# Mutating a helical minibinder against a CBS domain protein

A phenylalanine stands out from one helix of the target, with an arginine a turn before it and a leucine a turn after. The target is a CBS domain protein from Dehalococcoides, possibly one domain of it, and the starting design is a 68-residue minibinder that lays its second and third helices over this patch. All structures and binding effects described here are calculated, and none is measured.

Target: MENIIVSELCEKISEKRMVRDDMGIEHAIKAFAFHSHTHVLFVVNKEGVLTGIVKLKQLLEWVKVKLNIVSEKHMVTRSDAFEVLRLSQSCTIKEITSGVVSVKQTDTIAHAINLMADKEMVEMPVIDEAGKLAGELRISDLLSKLLGDIASAESDNTCSLS

Starting design: GKRWTEAQIDRHVRSFIRFLKGKGIELSDSEERKISRDLRKLARRAKNAGDRRKVYAIQAIVLEALLQ

Folding the sequences together gives this model.
């Protein structure tokens, strides 16, 4: 498991998960609204280079500003004032994109698991040497591989992992 | 028309900054630039009276947050 590289488990990128940074934010809304199992969008530029991600939570922060329902439960802080103003005039996906989080095709699965856990991500963008989005790694694929390896090892009637 | 002119936007933004300072709110040069830049962009996108009311609503939120 730990010596397996990302390219061995990497899947073809889902078109529904990929968005362009220069597109309007309504494209992100459509992606999350019409694909109920989508947790994150991978943002690319015109050259296909990964420029960041949009999690549903980040989109919802923009929505709260547009619907004027910011912080009904919490006191609005000084730093929130600047973010609210910034989001109020944000129109493109680039303006709601967070920083780049990715793994390379040649990275180990151990590295990918650590990063997915640290970033709380269940889908991870996979990039090539040029930084272009080459695919995605899903936590379900990693767990299915682990389950298969356990089942093979337990063919001799040993107990589960403990 | 319905849209603010650039001159109206400039006066509106400067007036808001003066208003904040008049309330005793301290703004660094960087913070003042951020407010001015983003408020200008927001005001430029206002096409009608309804949009202008949204601009005022955002300004109220900003004021409330900065008075804390």
């Amino acid at each position: 498991m730990e010596n397996i590289i990302v390219s061995e488990l990497c899947e073809k990128i889902s078109e529904k998960r990929m968005v362009r940074d220069d597109m309007g934010i309504e494209h992100a809304i459509k992606a999350f609204a019409f694909h109920s199992h989508t947790h994150v969008l991978f943002v690319v530029n015109k050259e296909g280079v990964l420029t960041g991600i949009v999690k549903l939570k980040q989109l919802l922060e923009w929505v709260k500003v547009k619907l004027n329902i910011v912080s009904e439960k919490h006191m609005v802080t000084r730093s929130d004032a600047f973010e609210v103003l910034r989001l109020s005039q944000s129109c493109t996906i680039k303006e709601i994109t967070s920083g780049v989080v990715s793994v390379k095709q040649t990275d180990t699965i151990a590295h990918a698991i650590n990063l997915m856990a640290d970033k709380e991500m269940v889908e991870m963008p996979v990039i090539d040497e040029a930084g272009k989005l080459a695919g995605e790694l899903r936590i379900s694929d990693l767990l299915s591989k682990l389950l298969g390896d356990i089942a093979s090892a337990e063919s001799d009637n040993t107990c589960s992992l403990s | 028309g319905k849209r603010w002119t650039e001159a109206q936007i400039d006066r509106h933004v400067r007036s808001f900054i003066r208003f904040l300072k008049g309330k005793g709110i301290e703004l660094s040069d960087s913070e003042e630039r951020k407010i001015s830049r983003d408020l200008r962009k927001l005001a430029r996108r206002a096409k009608n009276a309804g949009d202008r009311r949204k601009v005022y609503a955002i300004q109220a939120i900003v004021l409330e947050a900065l008075l804390q």

Each variant is built on the baseline, the best design so far, and compared with it. Mutations always refer to the binder.

## D38Y

D38Y is a poorer predicted binder. In the baseline, D38 on helix 2 lies against the target's L85, R86 and Q89, while the variant cannot be placed reliably on the target. A small acid may suit this spot beside an arginine better than a bulky neutral ring does.

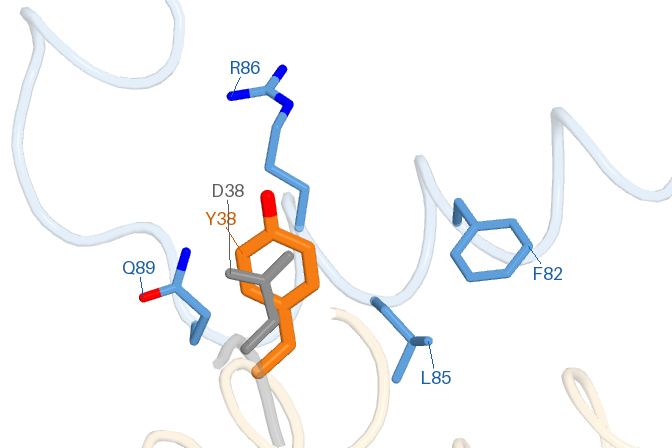
D38Y beside the target's F82, L85, R86 and Q89, with the old side chain gray, the new one orange and target residues blue. These views use one predicted model apiece and draw its polar contacts as dashes; some don't hold up in repeat predictions, and the text doesn't count them.

## E31Q/L42S

Computed binding drops sharply with E31Q/L42S. On helix 2, E31 forms a salt bridge with the target's R78 and rests on F82, while L42 touches the target's S88. The variant's docking is uncertain. Glutamine removes a charge and serine removes nonpolar surface, and either loss could be responsible.

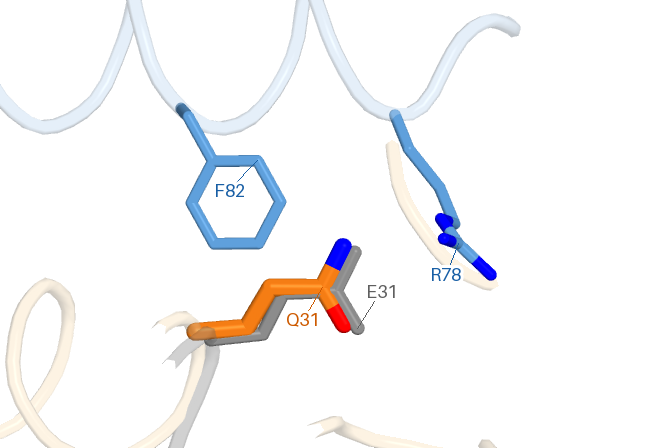
E31Q with the target's R78 and F82.

## R3P/V62A

R3P/V62A underperforms in silico. R3, in a loop, has no lasting contact with the target, and V62 on helix 3 only grazes the target's A81 and L85. Such sparse contacts do not explain why the variant lacks a dependable binding mode. An effect on the binder's own fold is possible.

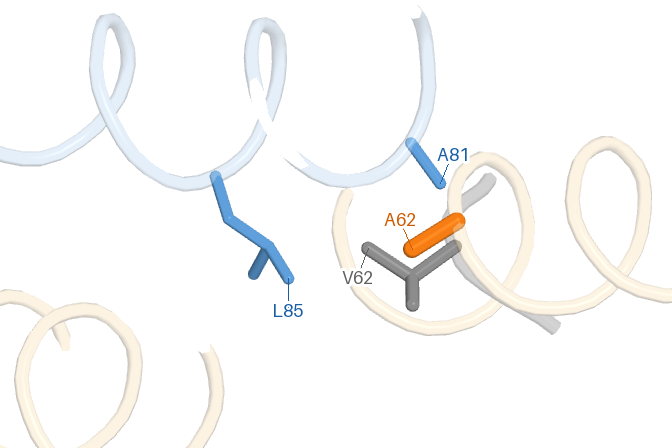
V62A near the target's A81 and L85.

## E26Q

E26Q is predicted to be harmless but brings no gain, so it is not kept. This loop residue hydrogen-bonds to the target's R78 through its backbone, which glutamine does equally well, so its charge seems dispensable. Elsewhere, the binder's L66 loses touch with the target's A81.

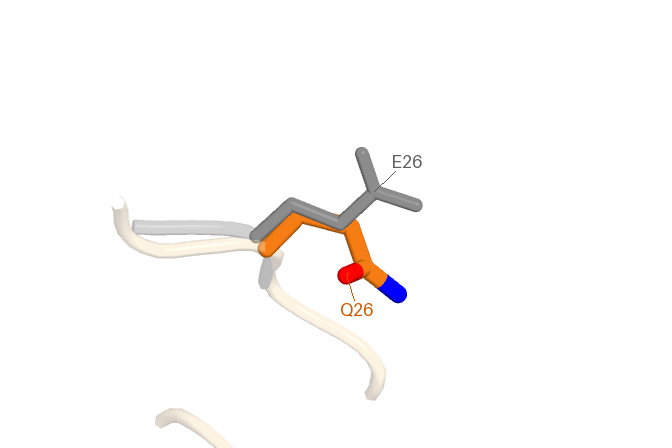
E26Q, with no target residue near enough to be drawn.

## E31W/K41Y

E31W/K41Y is predicted to destabilize the complex severely. Tryptophan cannot replace the salt bridge from E31 to the target's R78, and tyrosine displaces a flexible lysine on helix 2 that lies along the target's Q89. No trustworthy arrangement emerges. Both sites trade charge for aromatic bulk, and their effects cannot be separated.

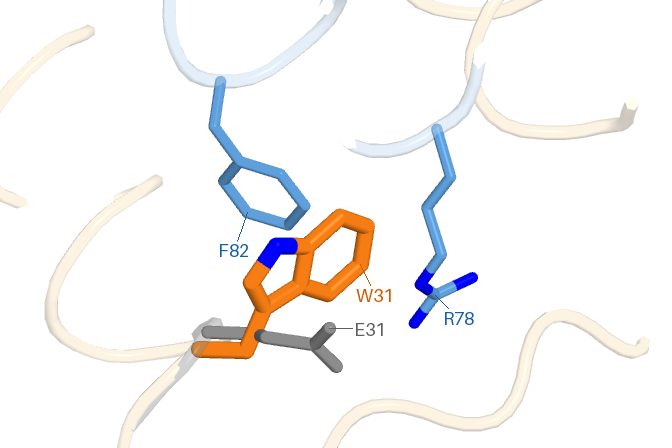
E31W by the target's R78 and F82, with the variant laid onto the earlier design's pose.

## E31D/K41I

E31D/K41I is a much poorer predicted binder, and its position on the target is unresolved. Aspartate keeps the charge that faces the target's R78 but shortens its reach. Isoleucine puts a branched, nonpolar group beside the target's polar Q89. Either mismatch might contribute.

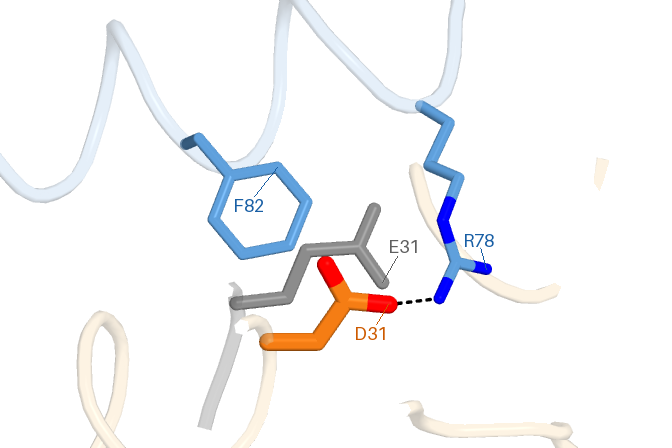
E31D alongside the target's R78 and F82.

## I35F/L39W

I35F/L39W is predicted to be very harmful. In the baseline's helix 2, I35 sits against the target's F82 and L85, and L39 just reaches L85. The model finds no convincing fit for the variant, perhaps because the larger rings crowd a surface already served by aliphatic side chains.

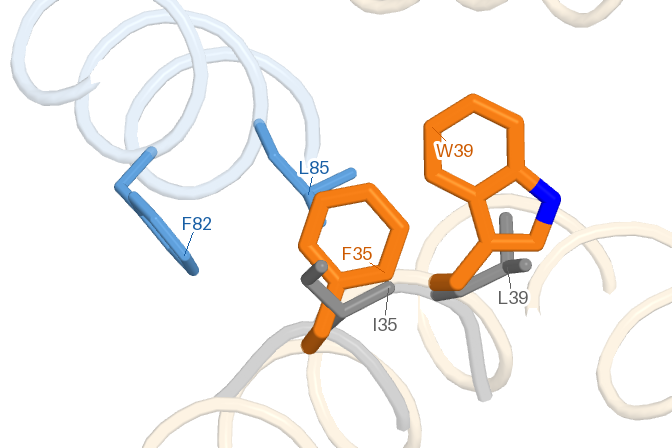
I35F and L39W facing the target's F82 and L85.

## E31D/Q68H

Computed binding goes down with E31D/Q68H. Here D31 retains both the salt bridge to the target's R78 and the contact with F82. At the binder's C-terminus, Q68 lies on the target's M75 and hydrogen-bonds to the backbone of V76, whereas histidine merely brushes M75. The binder's L66 also leaves the target's F82.

The weakened terminal contacts could explain the decline, though aspartate may share the blame. Since D31 can reach the target's R78, K41I becomes the likelier cause of the larger loss in E31D/K41I.

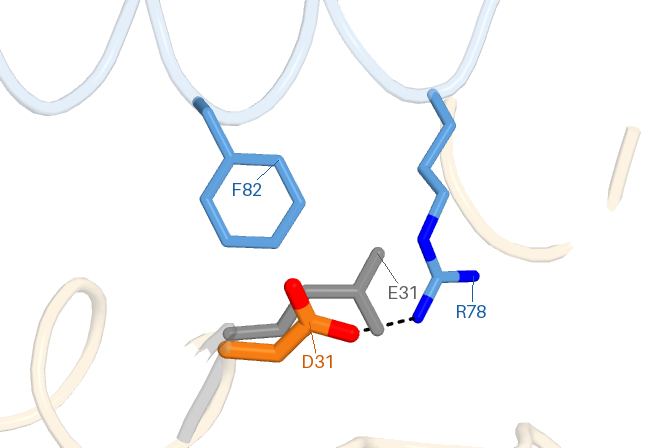
E31D shown against the target's R78 and F82.

## L42A/I61R

L42A/I61R underperforms badly in silico, leaving no well-defined complex. Alanine trims the leucine that meets the target's S88. On helix 3, I61 lightly touches the target's N68 and V84, and arginine brings a long, charged chain into this partly nonpolar area. Lost packing, a poorly accommodated charge or both may be at work.

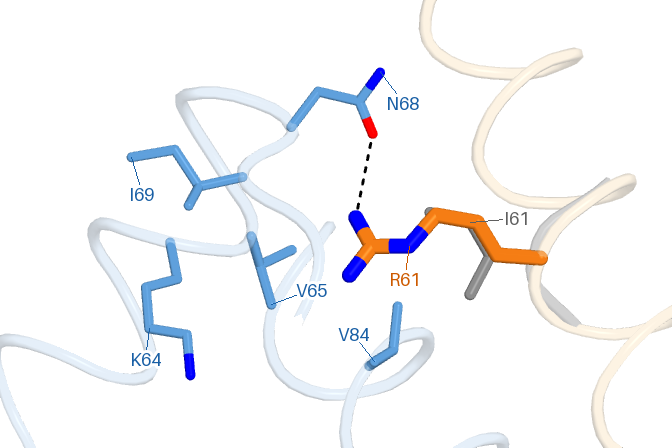
I61R among the target's K64, V65, N68, I69 and V84.

## L39F/V62W

Computed binding falls steeply with L39F/V62W. Both original residues skim the target's L85, and V62 also skims A81. With the aromatic replacements, the binder has no reliable placement. Light contact need not mean spare room, and these rings may be too large for the space between the helices.

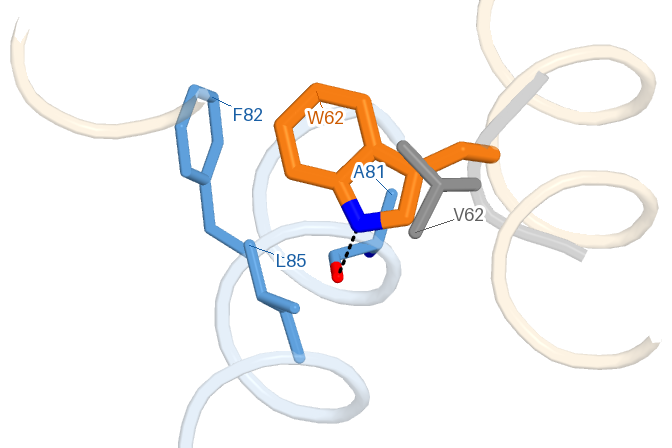
V62W next to the target's A81, F82 and L85.

## A65G

A65G is predicted to stabilize the complex and becomes the baseline. A65 on helix 3 rests on the target's V76 and A81, whereas glycine makes a backbone-to-backbone hydrogen bond with the target's R78. The binder's I61, V62 and E64 now pack against the target's V84, L85 and V76, respectively. In exchange, the binder's L66 loses the target's A81, and its Q68 loses the hydrogen bond to V76.

Glycine usually costs helix stability, but removing the methyl group here seems to let helix 3 settle closer to the target.

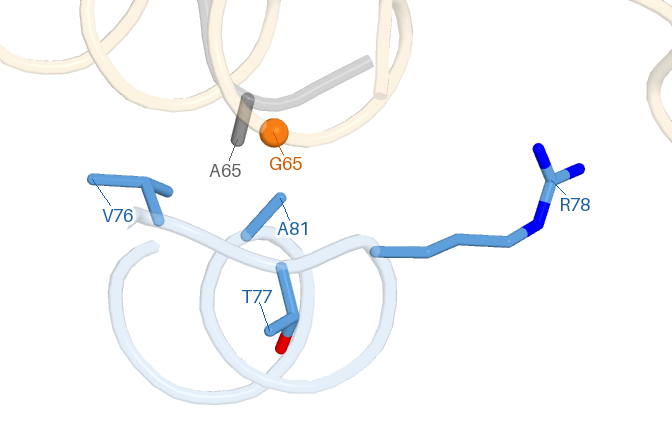
A65G with the target's V76, T77, R78 and A81.

## A57R/E64R

A57R/E64R is a better predicted binder, and both helix 3 mutations are carried forward. R64 keeps the contact that glutamate makes with the target's V76 and adds hydrogen bonds to the backbone of S71 and K73. R57 only grazes the target's N68, where alanine has no steady partner. The binder's I61 also gains the target's V70 and S71.

Arginine can donate hydrogen bonds to backbone carbonyls, which glutamate cannot. That makes R64 the more plausible contributor, although it is not tested alone.

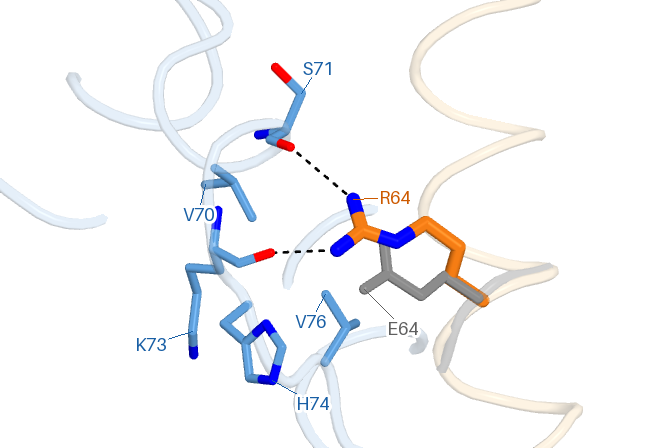
E64R beside the target's V70, S71, K73, H74 and V76.

## R45L/K54F

R45L/K54F outperforms the baseline in silico and replaces it. R45 on helix 2 touches the target's C91 but sits near its like-charged K66. Leucine keeps C91, adds Q89 and removes that charge. On helix 3, K54 has no stable partner, while phenylalanine nestles against the target's V65, K66 and S88. The binder's K41 gains a hydrogen bond to the target's Q89 and a salt bridge with E95, and L42 also reaches Q89.

Reduced repulsion and added nonpolar packing are both reasonable explanations.

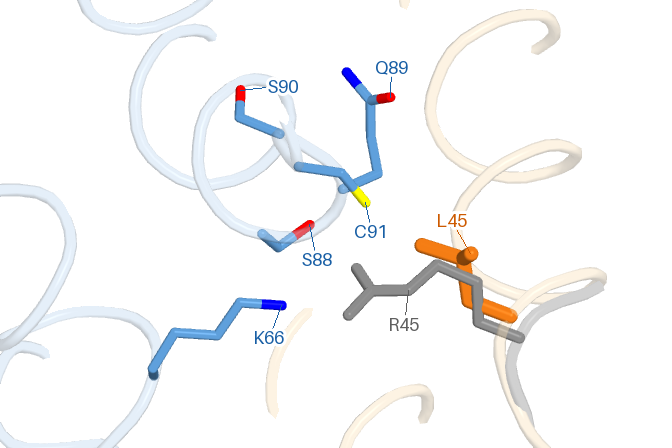
R45L near the target's K66, S88, Q89, S90 and C91.

## K41Y/L66V

K41Y/L66V is predicted to be highly harmful, and the variant's binding mode is left in doubt. K41 now hydrogen-bonds to the side chain and backbone of the target's Q89 and pairs with E95, a charge pairing that tyrosine cannot make. L66 on helix 3 covers the target's R78 and F82, which the shorter valine may struggle to reach. Every variant replacing K41 fares much worse, but each carries a second mutation.

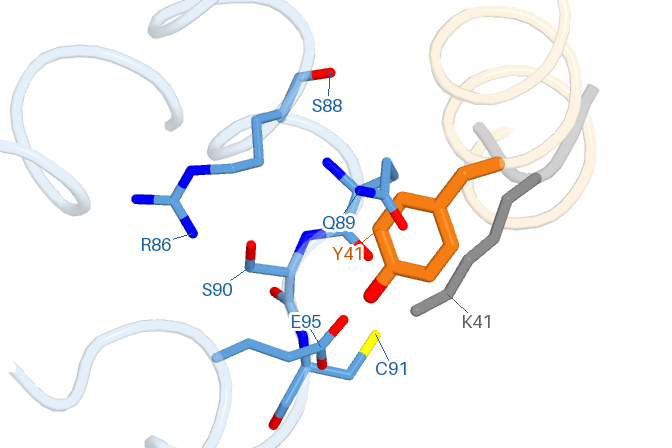
K41Y by the target's R86, S88, Q89, S90, C91 and E95, with the variant laid onto the earlier design's pose.

## I35V/R57S

I35V/R57S leaves computed binding about level, and the baseline stands. V35 meets the target's F82 and L85 just as isoleucine does, and S57 brushes the target's N68 as lightly as arginine. Position 35 appears to tolerate a smaller aliphatic residue, and the result supports R64 as the more useful of the earlier arginines.

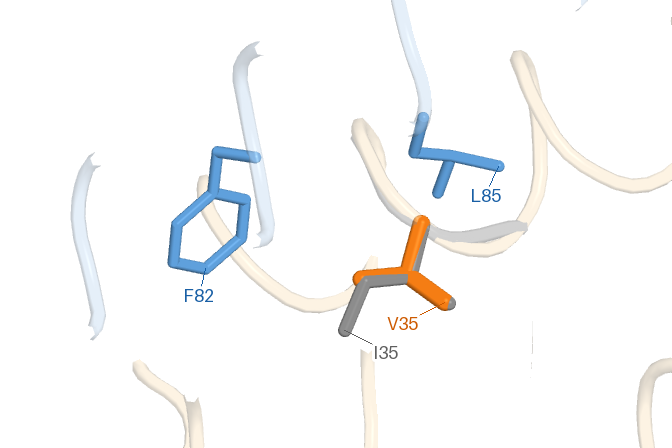
I35V against the target's F82 and L85.

## L45A/I61L

L45A/I61L is predicted to be neutral and is not adopted. Alanine gives up the leucine's contacts with the target's Q89 and C91. L61 keeps the target's V70 and V84 while exchanging S71 for E72 and M75. The binder's R57 gains hydrogen bonds to the target's N68 and the V70 backbone, plus a salt bridge with E72, but G65 loses its bond to R78. These changes may offset one another.

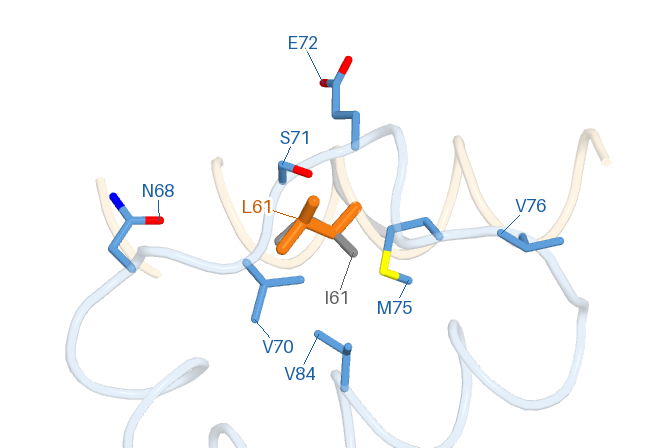
I61L amid the target's N68, V70, S71, E72, M75, V76 and V84.

## The final design

The best design combines R45L, K54F, A57R, E64R and A65G. It is a far better predicted binder than the start, and its interface is modelled with confidence.

Final design: GKRWTEAQIDRHVRSFIRFLKGKGIELSDSEERKISRDLRKLARLAKNAGDRRFVYRIQAIVLRGLLQ

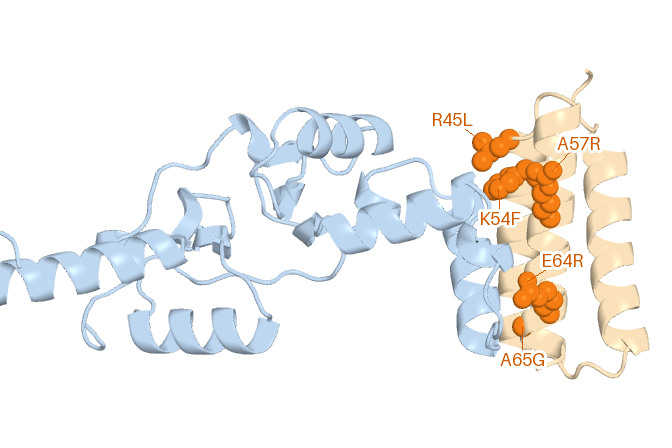
The final complex, with the target pale blue, the binder pale orange and side chains that differ from the start as orange spheres.

## What this target wants

The predictions favor modestly sized aliphatic side chains around the target's F82, V84, L85 and S88, supplied by the binder's I35, L39, L42, I58, I61, V62 and L66. Valine appears acceptable at 35 and leucine at 61. Glycine at 65, the only gain traced to a single mutation, seems to allow a closer fit.

Around this core, they favor an acid at binder position 31 for the target's R78, aspartate at 38 and lysine at 41 for its Q89 and E95, and arginine at 64 for the backbone of its S71 and K73. Phenylalanine at 54 and an uncharged residue at 45 suit the area by the target's K66. Positions 26 and 57 look permissive.

The predictions disfavor tyrosine at 38. With less certainty, since the mutations come in pairs, they also argue against aromatics at 35, 39 or 62, arginine at 61, shrinking L42, and removing the charge at 31 or 41.